The target was nucleoid-associated protein GXZ13_02155 from a Synergistaceae bacterium.

Target sequence: MKMDKLLKQAKILQEQMDKMQKELSQKIIIGEAGGGMVKIEMNGNGEALSVSISPEVVNSDDIEMLEDLVLAALKDAILKKEDISNKNINSISQNFGDLPNWI

Starting nanobody, numbered sequentially along the chain: QVQLVESGGGLVQAGGSLRLSCAASGFTSDVWRMEWYRQAPGKEREGGAKIASAGHGTRYADSVKGRFTISRDNAKNTVYLQMNSLKPEDTAVYYCNVDISIEPGIYQAYWGQGTQVTVSA

This is the structural model for those sequences.
């Protein structure tokens, strides 16, 4: 009886998480560095979609600068993705915070 | 509140031309990308053409490259697909897809209802 209710609550949470993942797949995130000279696009689930590099930062004598800009743009995209994920998780937690007290 | 209105579909003979349009409204924020997708009967939806916010940086699927041209009018938030030299294989429902800003650097994808294009031999 108590186990069956816990399993039902776990299923509801699983369904909410599945809905969140589907909604995240429809979000588009643009990470940038160098004032937009490098841009990385990913979706809300972290799938990389495209990379855009301005010719101005392509210099065979300073590849380290390009590598630094690519890494910075990627970090920017990941931070934005994590921020969206955390907001969605917090929304799910608050919805379940109104459930009957079983503890 | 976001509305996508597609038009310009119909029946056309092989070798003919059609121009699709998709007008996006009901928002005040930036549009990142506008795309056309198509879905033939019994097949999965596929991307055919896309264009970035500045009206350049277009990409086309190999099957339509050289025959289709995507363009946009940013003042009207409208994307166009000029389809030339149409083939029976181009028969599909064509969908407009638009990415609209919801936060800085973050966009939400929206889809139109689709417009039927039928190309007869």
């Amino acid at each position: 009886m108590k186990m069956d209710k816990l399993l039902k609550q776990a299923k509801i949470l699983q369904e909410q998480m599945d809905k969140m993942q589907k909604e995240l797949s429809q979000k588009i995130i643009i990470g940038e560095a160098g004032g937009g000279m490098v841009k990385i696009e990913m979706n809300g689930n972290g799938e990389a979609l495209s990379v855009s590099i301005s010719p101005e930062v392509v210099n065979s004598d300073d590849i380290e600068m390009l590598e630094d800009l690519v890494l910075a743009a990627l970090k920017d995209a990941i931070l934005k993705k994590e921020d969206i994920s955390n907001k969605n998780i917090n929304s799910i937690s608050q919805n379940f915070g109104d459930l009957p007290n079983w503890i | 509140q976001v509305q996508l209105v597609e038009s310009g579909g119909g029946l056309v003979q092989a070798g003919g031309s059609l121009r699709l349009s998709c007008a996006a409204s009901g928002f005040t924020s930036d549009v990142w990308r506008m795309e056309w997708y198509r879905q033939a009967p019994g097949k999965e939806r596929e991307g055919g053409a896309k264009i970035a916010s500045a009206g350049h940086g277009t990409r086309y699927a190999d099957s339509v490259k050289g025959r289709f041209t995507i363009s946009r009018d940013n003042a009207k938030n409208t994307v166009y697909l000029q389809m030339n030299s149409l083939k029976p294989e181009d028969t599909a429902v064509y969908y407009c897809n638009v990415d609209i800003s919801i936060e800085p650097g973050i966009y939400q994808a929206y889809w139109g209802q689709g417009t039927q294009v039928t190309v007869s031999a």

All structures and binding outcomes described here came from computational prediction, and none was measured.

## Mutant 1: I102L and Y107F

Both replacements lay in the binder's CDR3. I102 had rested against target K27, while Y107 had made a backbone hydrogen bond with target I28 and packed against I30. The pair was expected to strengthen the complex, and this mutant replaced the starting design as the incumbent.

L102 still rested on K27. F107 kept the backbone bond and now packed against I28 as well as I30. A ring without a hydroxyl may suit these greasy strand residues better, although neither replacement was tested alone.

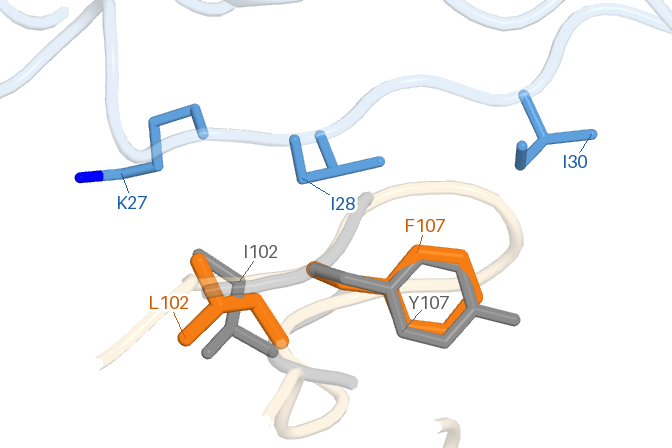
Y107F and I102L beside target K27, I28 and I30, with old side chains in gray, new ones in orange and target residues in blue. Only one of the repeated predictions is pictured each time, with dashes for its possible hydrogen bonds; the discussion ignores those that don't recur across predictions.

## Mutant 2: Q108E

In CDR3, Q108 had hydrogen-bonded to target K27 and packed against it. The mutant's predicted affinity came out far behind the incumbent's, and the replacement was dropped.

No reliable pose emerged. Glutamate might seem a natural partner for lysine, but it cannot donate hydrogen bonds as the glutamine amide does, and its charge is costly to bury. Either could have mattered.

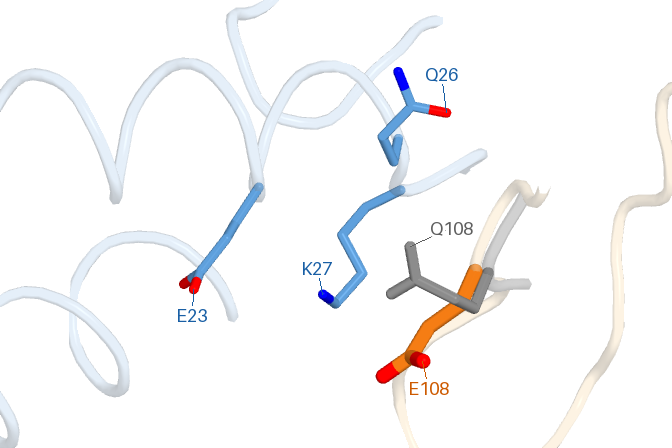
Q108E, overlaid on the incumbent's pose, with target E23, Q26 and K27.

## Mutant 3: S101D

S101, also in CDR3, had made no consistent contact with the target. With aspartate there, predicted affinity worsened sharply, and the incumbent stayed.

The mutant could not be placed with confidence, which no lost contact explained. The small, neutral serine may have helped the loop hold its shape.

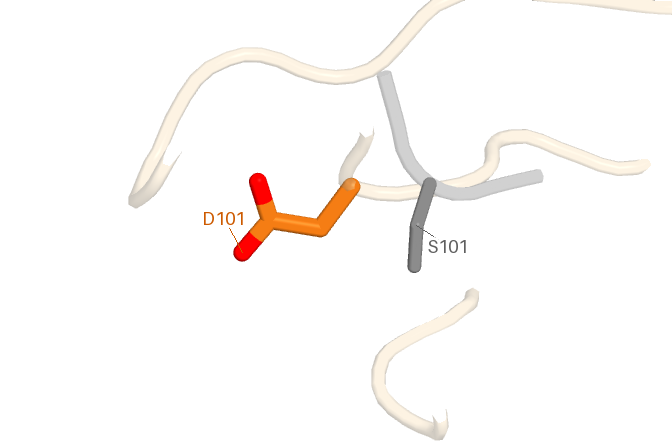
S101D, with no target residue near enough to draw.

## Mutant 4: L102F

Binder L102 had lain against target K27. The computed affinity conferred by phenylalanine trailed the incumbent's by a wide margin, so leucine was kept.

The binding pose became uncertain. Both isoleucine and leucine had been accommodated here, suggesting that the space beside the lysine's hydrocarbon stem suited an aliphatic side chain better than a broad, rigid ring.

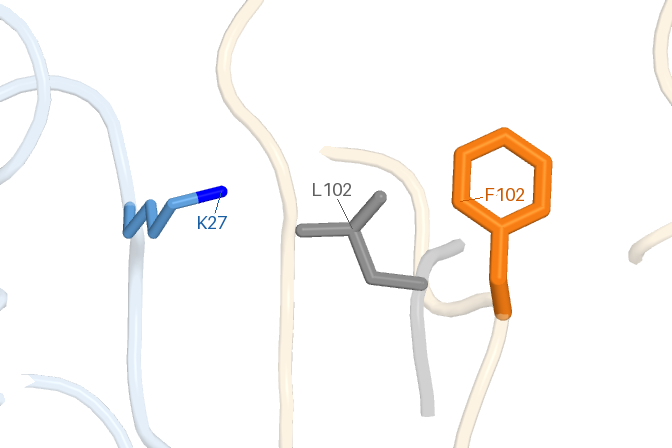
L102F beside target K27.

## Mutant 5: D99N

D99, early in CDR3, had only grazed target I28. In predicted binding, the asparagine mutant was essentially unchanged, and it was not carried forward.

N99 grazed I28 in the same way. The negative charge apparently contributed little at this marginal contact.

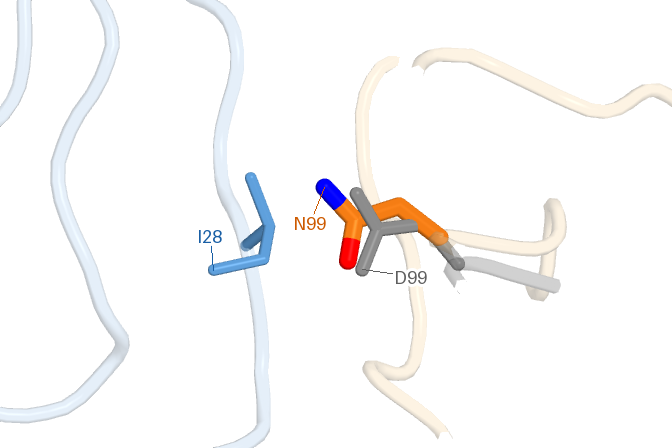
D99N near target I28.

## Mutant 6: S101L and L102I

Binder S101 had lacked a steady partner, and L102 had packed against target K27. Together, the replacements were expected to weaken the complex greatly, and neither was retained.

There was no dependable pose to inspect. Isoleucine at 102 had been compatible with a bound pose in the starting design, so suspicion fell more on L101, particularly after S101D. The pairing left that unproven.

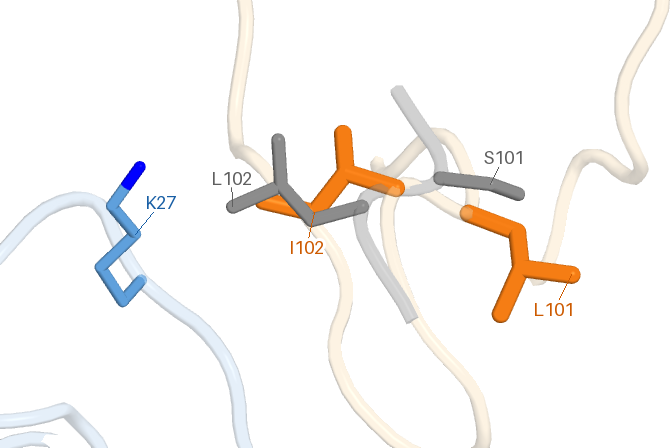
L102I and S101L with target K27.

## Mutant 7: G105E

The backbone of CDR3 residue G105 had hydrogen-bonded to that of target I30. Set against the incumbent, the mutant's modelled affinity came out far behind, and glycine stayed.

The prediction settled on no clear pose. Glycine fits tight spaces and adopts backbone angles that other residues resist, so adding a side chain may have disturbed the loop's pairing with the target strand.

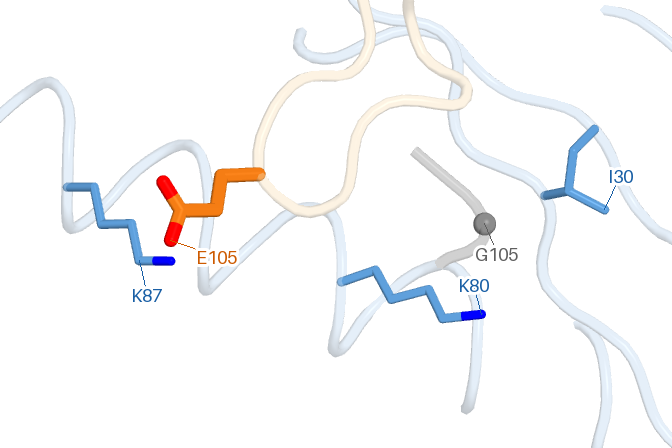
G105E, overlaid on the incumbent's pose, with target I30, K80 and K87.

## Mutant 8: G105Y and F107D

Binder G105 and F107 had formed backbone bonds with target I30 and I28, respectively, and the F107 ring had covered both isoleucines. Predicted affinity fell steeply, leaving the incumbent in place.

No trustworthy pose was found. Tyrosine added bulk where there had been no side chain, and aspartate brought charge to a hydrophobic surface. Either could have been damaging, and their shares could not be separated.

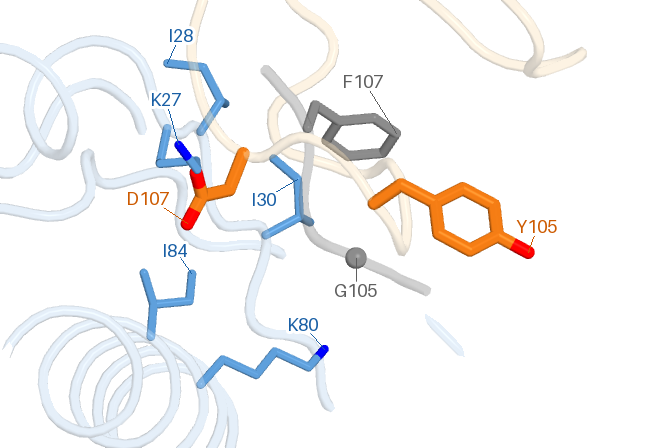
F107D and G105Y, overlaid on the incumbent's pose, with target K27, I28, I30, K80 and I84.

## Mutant 9: F107K

This replacement changed only F107, the binder's ring over target I28 and I30. The affinity predicted for lysine fell far short of the incumbent's, and the mutant was set aside.

Its placement on the target was unreliable. Lysine could in principle make the same backbone bond, so the likelier problem was trading a flat hydrophobic face for a flexible, charged chain. Only the aromatic residues had supported a pose here.

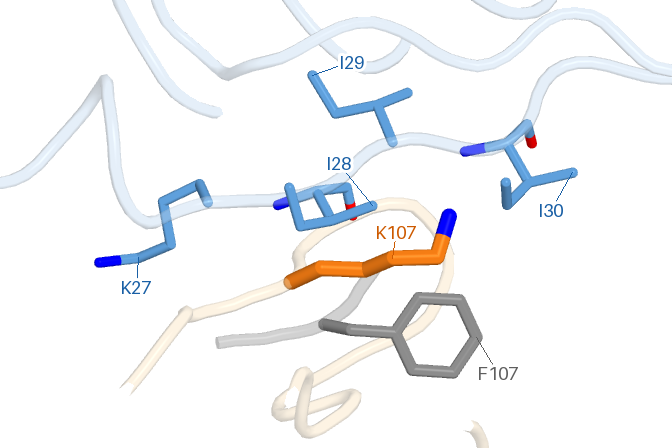
F107K, overlaid on the incumbent's pose, with target K27, I28, I29 and I30.

## Mutant 10: P104E

P104, in CDR3, had just brushed K80 on a target helix. Predicted binding improved with glutamate, and this mutant became the incumbent.

E104 likewise only brushed K80, so the contacts did not account for the gain. Loose attraction to the lysine or release of proline's backbone constraint might have helped, but no salt bridge appeared.

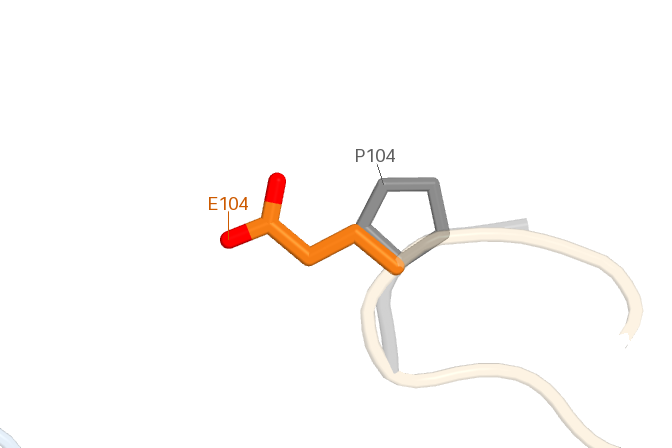
P104E, with no target residue close enough to show.

## Mutant 11: S101D

S101D was tried again, now alongside E104; the serine had still made no stable target contact. The replacement was expected to weaken the complex severely and was discarded.

As before, no convincing pose formed. The repeat supported an indirect role for serine, perhaps in shaping CDR3.

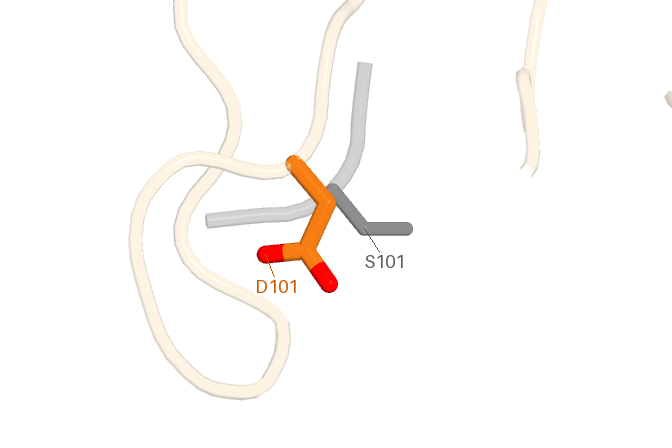
S101D, overlaid on the incumbent's pose, with no target residue within drawing range.

## Mutant 12: Q108L

Binder Q108 had offered target K27 both packing and a hydrogen bond. The leucine mutant's computed affinity came out well behind the incumbent's, by a large margin, so glutamine remained.

The pose was again uncertain. Leucine offered similar bulk without hydrogen bonding. Taken with Q108E, this suggested that the position needed the neutral, polar amide itself.

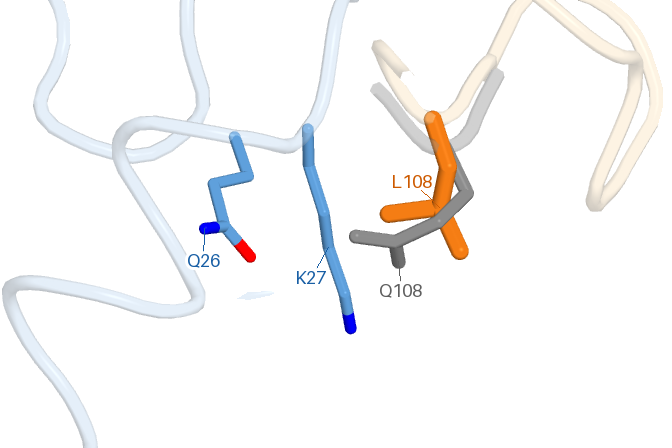
Q108L beside target Q26 and K27.

## Mutant 13: A49E

A49 sat in the nanobody framework and had no persistent contact with the target. Predicted affinity improved greatly with glutamate, and the mutant took over as the incumbent.

E49 had no persistent contact either, but the pose shifted. In the new complex, binder L102 reached target I89, and framework residues packed against the target's C-terminal tail. The replacement presumably acted indirectly, though its own contacts did not reveal how.

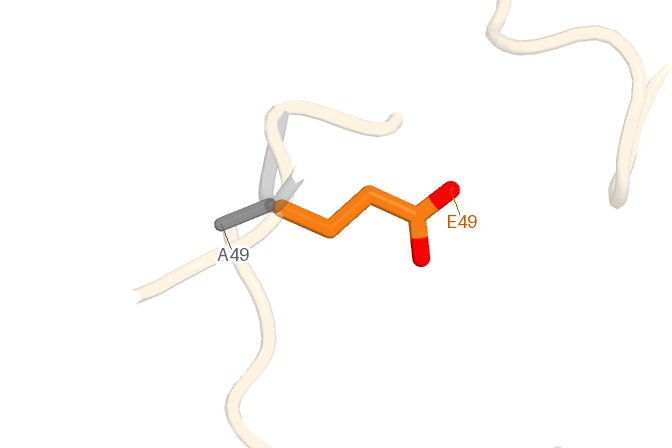
A49E, with the earlier binder overlaid on the mutant's pose and no target residue near enough to draw.

## Mutant 14: D99N

D99N was revisited in the shifted pose, where binder D99 had still only skimmed target I28. The predicted affinity roughly equalled the incumbent's, and aspartate was kept.

N99 made the same faint contact. In both backgrounds, the position seemed indifferent to acid or amide.

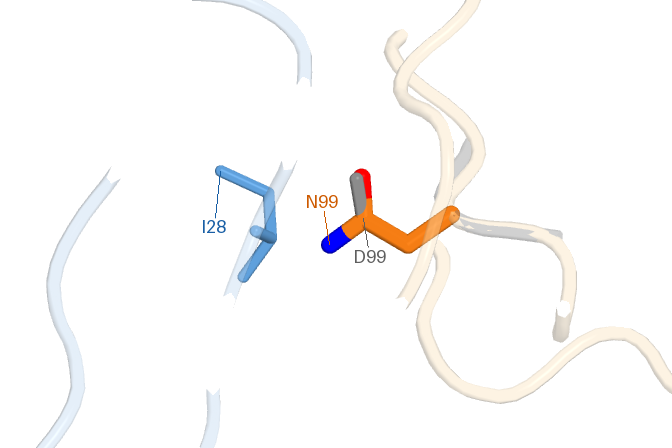
D99N with target I28.

## Mutant 15: L102S and G105V

Binder L102 had packed against target K27 and I89, and G105 had kept its backbone bond to target I30. Modelled binding was heavily impaired, and both replacements were dropped.

The mutant had no well-defined pose. Serine probably gave up hydrophobic packing, while branched valine may have crowded the glycine site, consistent with the other replacements there. Neither effect was isolated.

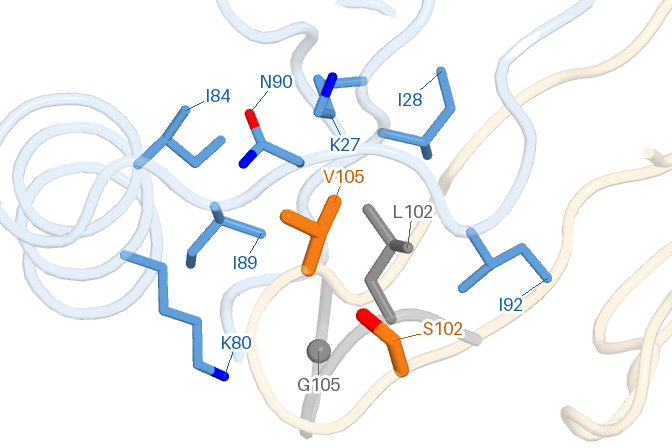
G105V and L102S, overlaid on the incumbent's pose, with target residues including K27, I28, I84 and I89.

## Mutant 16: Y110R

Y110, at the end of CDR3, had lightly touched target loop residues S91 and I92. Arginine was expected to weaken the complex substantially, and the incumbent stood.

R110 found no steady partner, and the pose moved. Binder W32 gained packing against target K39 and E41, plus a hydrogen bond to E41. However, binder I106 lost its packing on target K80, and F107 lost its packing on I28. The tyrosine may have helped seat CDR3, a role the new contacts apparently could not make up for.

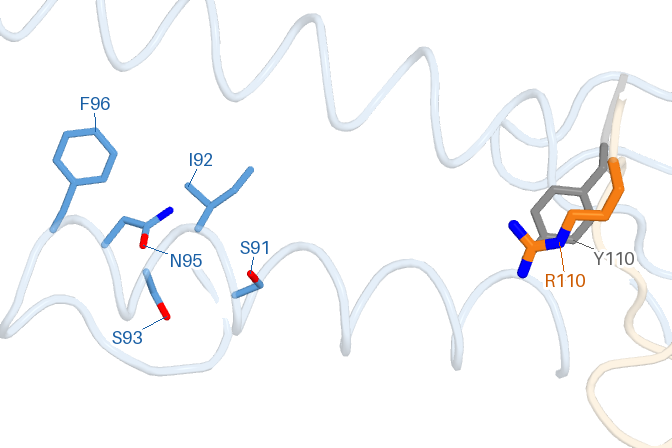
Y110R with target S91, I92, S93, N95 and F96.

## The final design

The best design overall was mutant 13, carrying A49E, I102L, P104E and Y107F. It was predicted to bind far better than the starting nanobody, with a confidently modelled interface.

Final sequence: QVQLVESGGGLVQAGGSLRLSCAASGFTSDVWRMEWYRQAPGKEREGGEKIASAGHGTRYADSVKGRFTISRDNAKNTVYLQMNSLKPEDTAVYYCNVDISLEEGIFQAYWGQGTQVTVSA

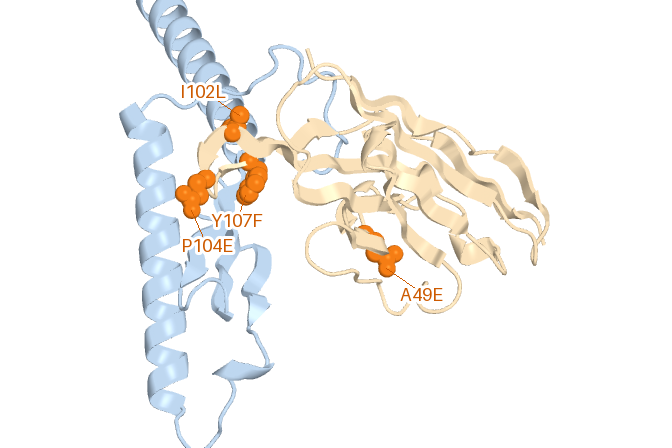
The whole final complex, with the target in pale blue, the binder in pale orange and side chains that differ from the start as orange spheres.

## What this target wants

The predictions favored a CDR3 running along the target's Q26 to I30 stretch, with backbone bonds from binder G105, F107 and A109 to target I30, I28 and Q26, respectively. They favored glycine at binder position 105, an aromatic ring at 107, glutamine at 108 and an aliphatic residue at 102. In the final model, Q108 hydrogen-bonded to target K27 and the Q26 backbone, and packed against K27, S91 and F96.

Other contacts were never tested by replacement. Binder I106 packed against target K80 and I84, binder W32 covered target I30, and binder R33 formed a salt bridge with target E41. Framework residues Y37, Q39, Y95 and W111 gathered around the target's W102.

Away from the main contacts, the predictions favored serine at binder position 101, tyrosine at 110, and glutamate at 49 and 104, even though E104 ended up near the like-charged target E32. Position 99 accepted aspartate or asparagine. They disfavored a side chain at 105, charge at 107, glutamate or leucine at 108, phenylalanine at 102, aspartate at 101 and arginine at 110.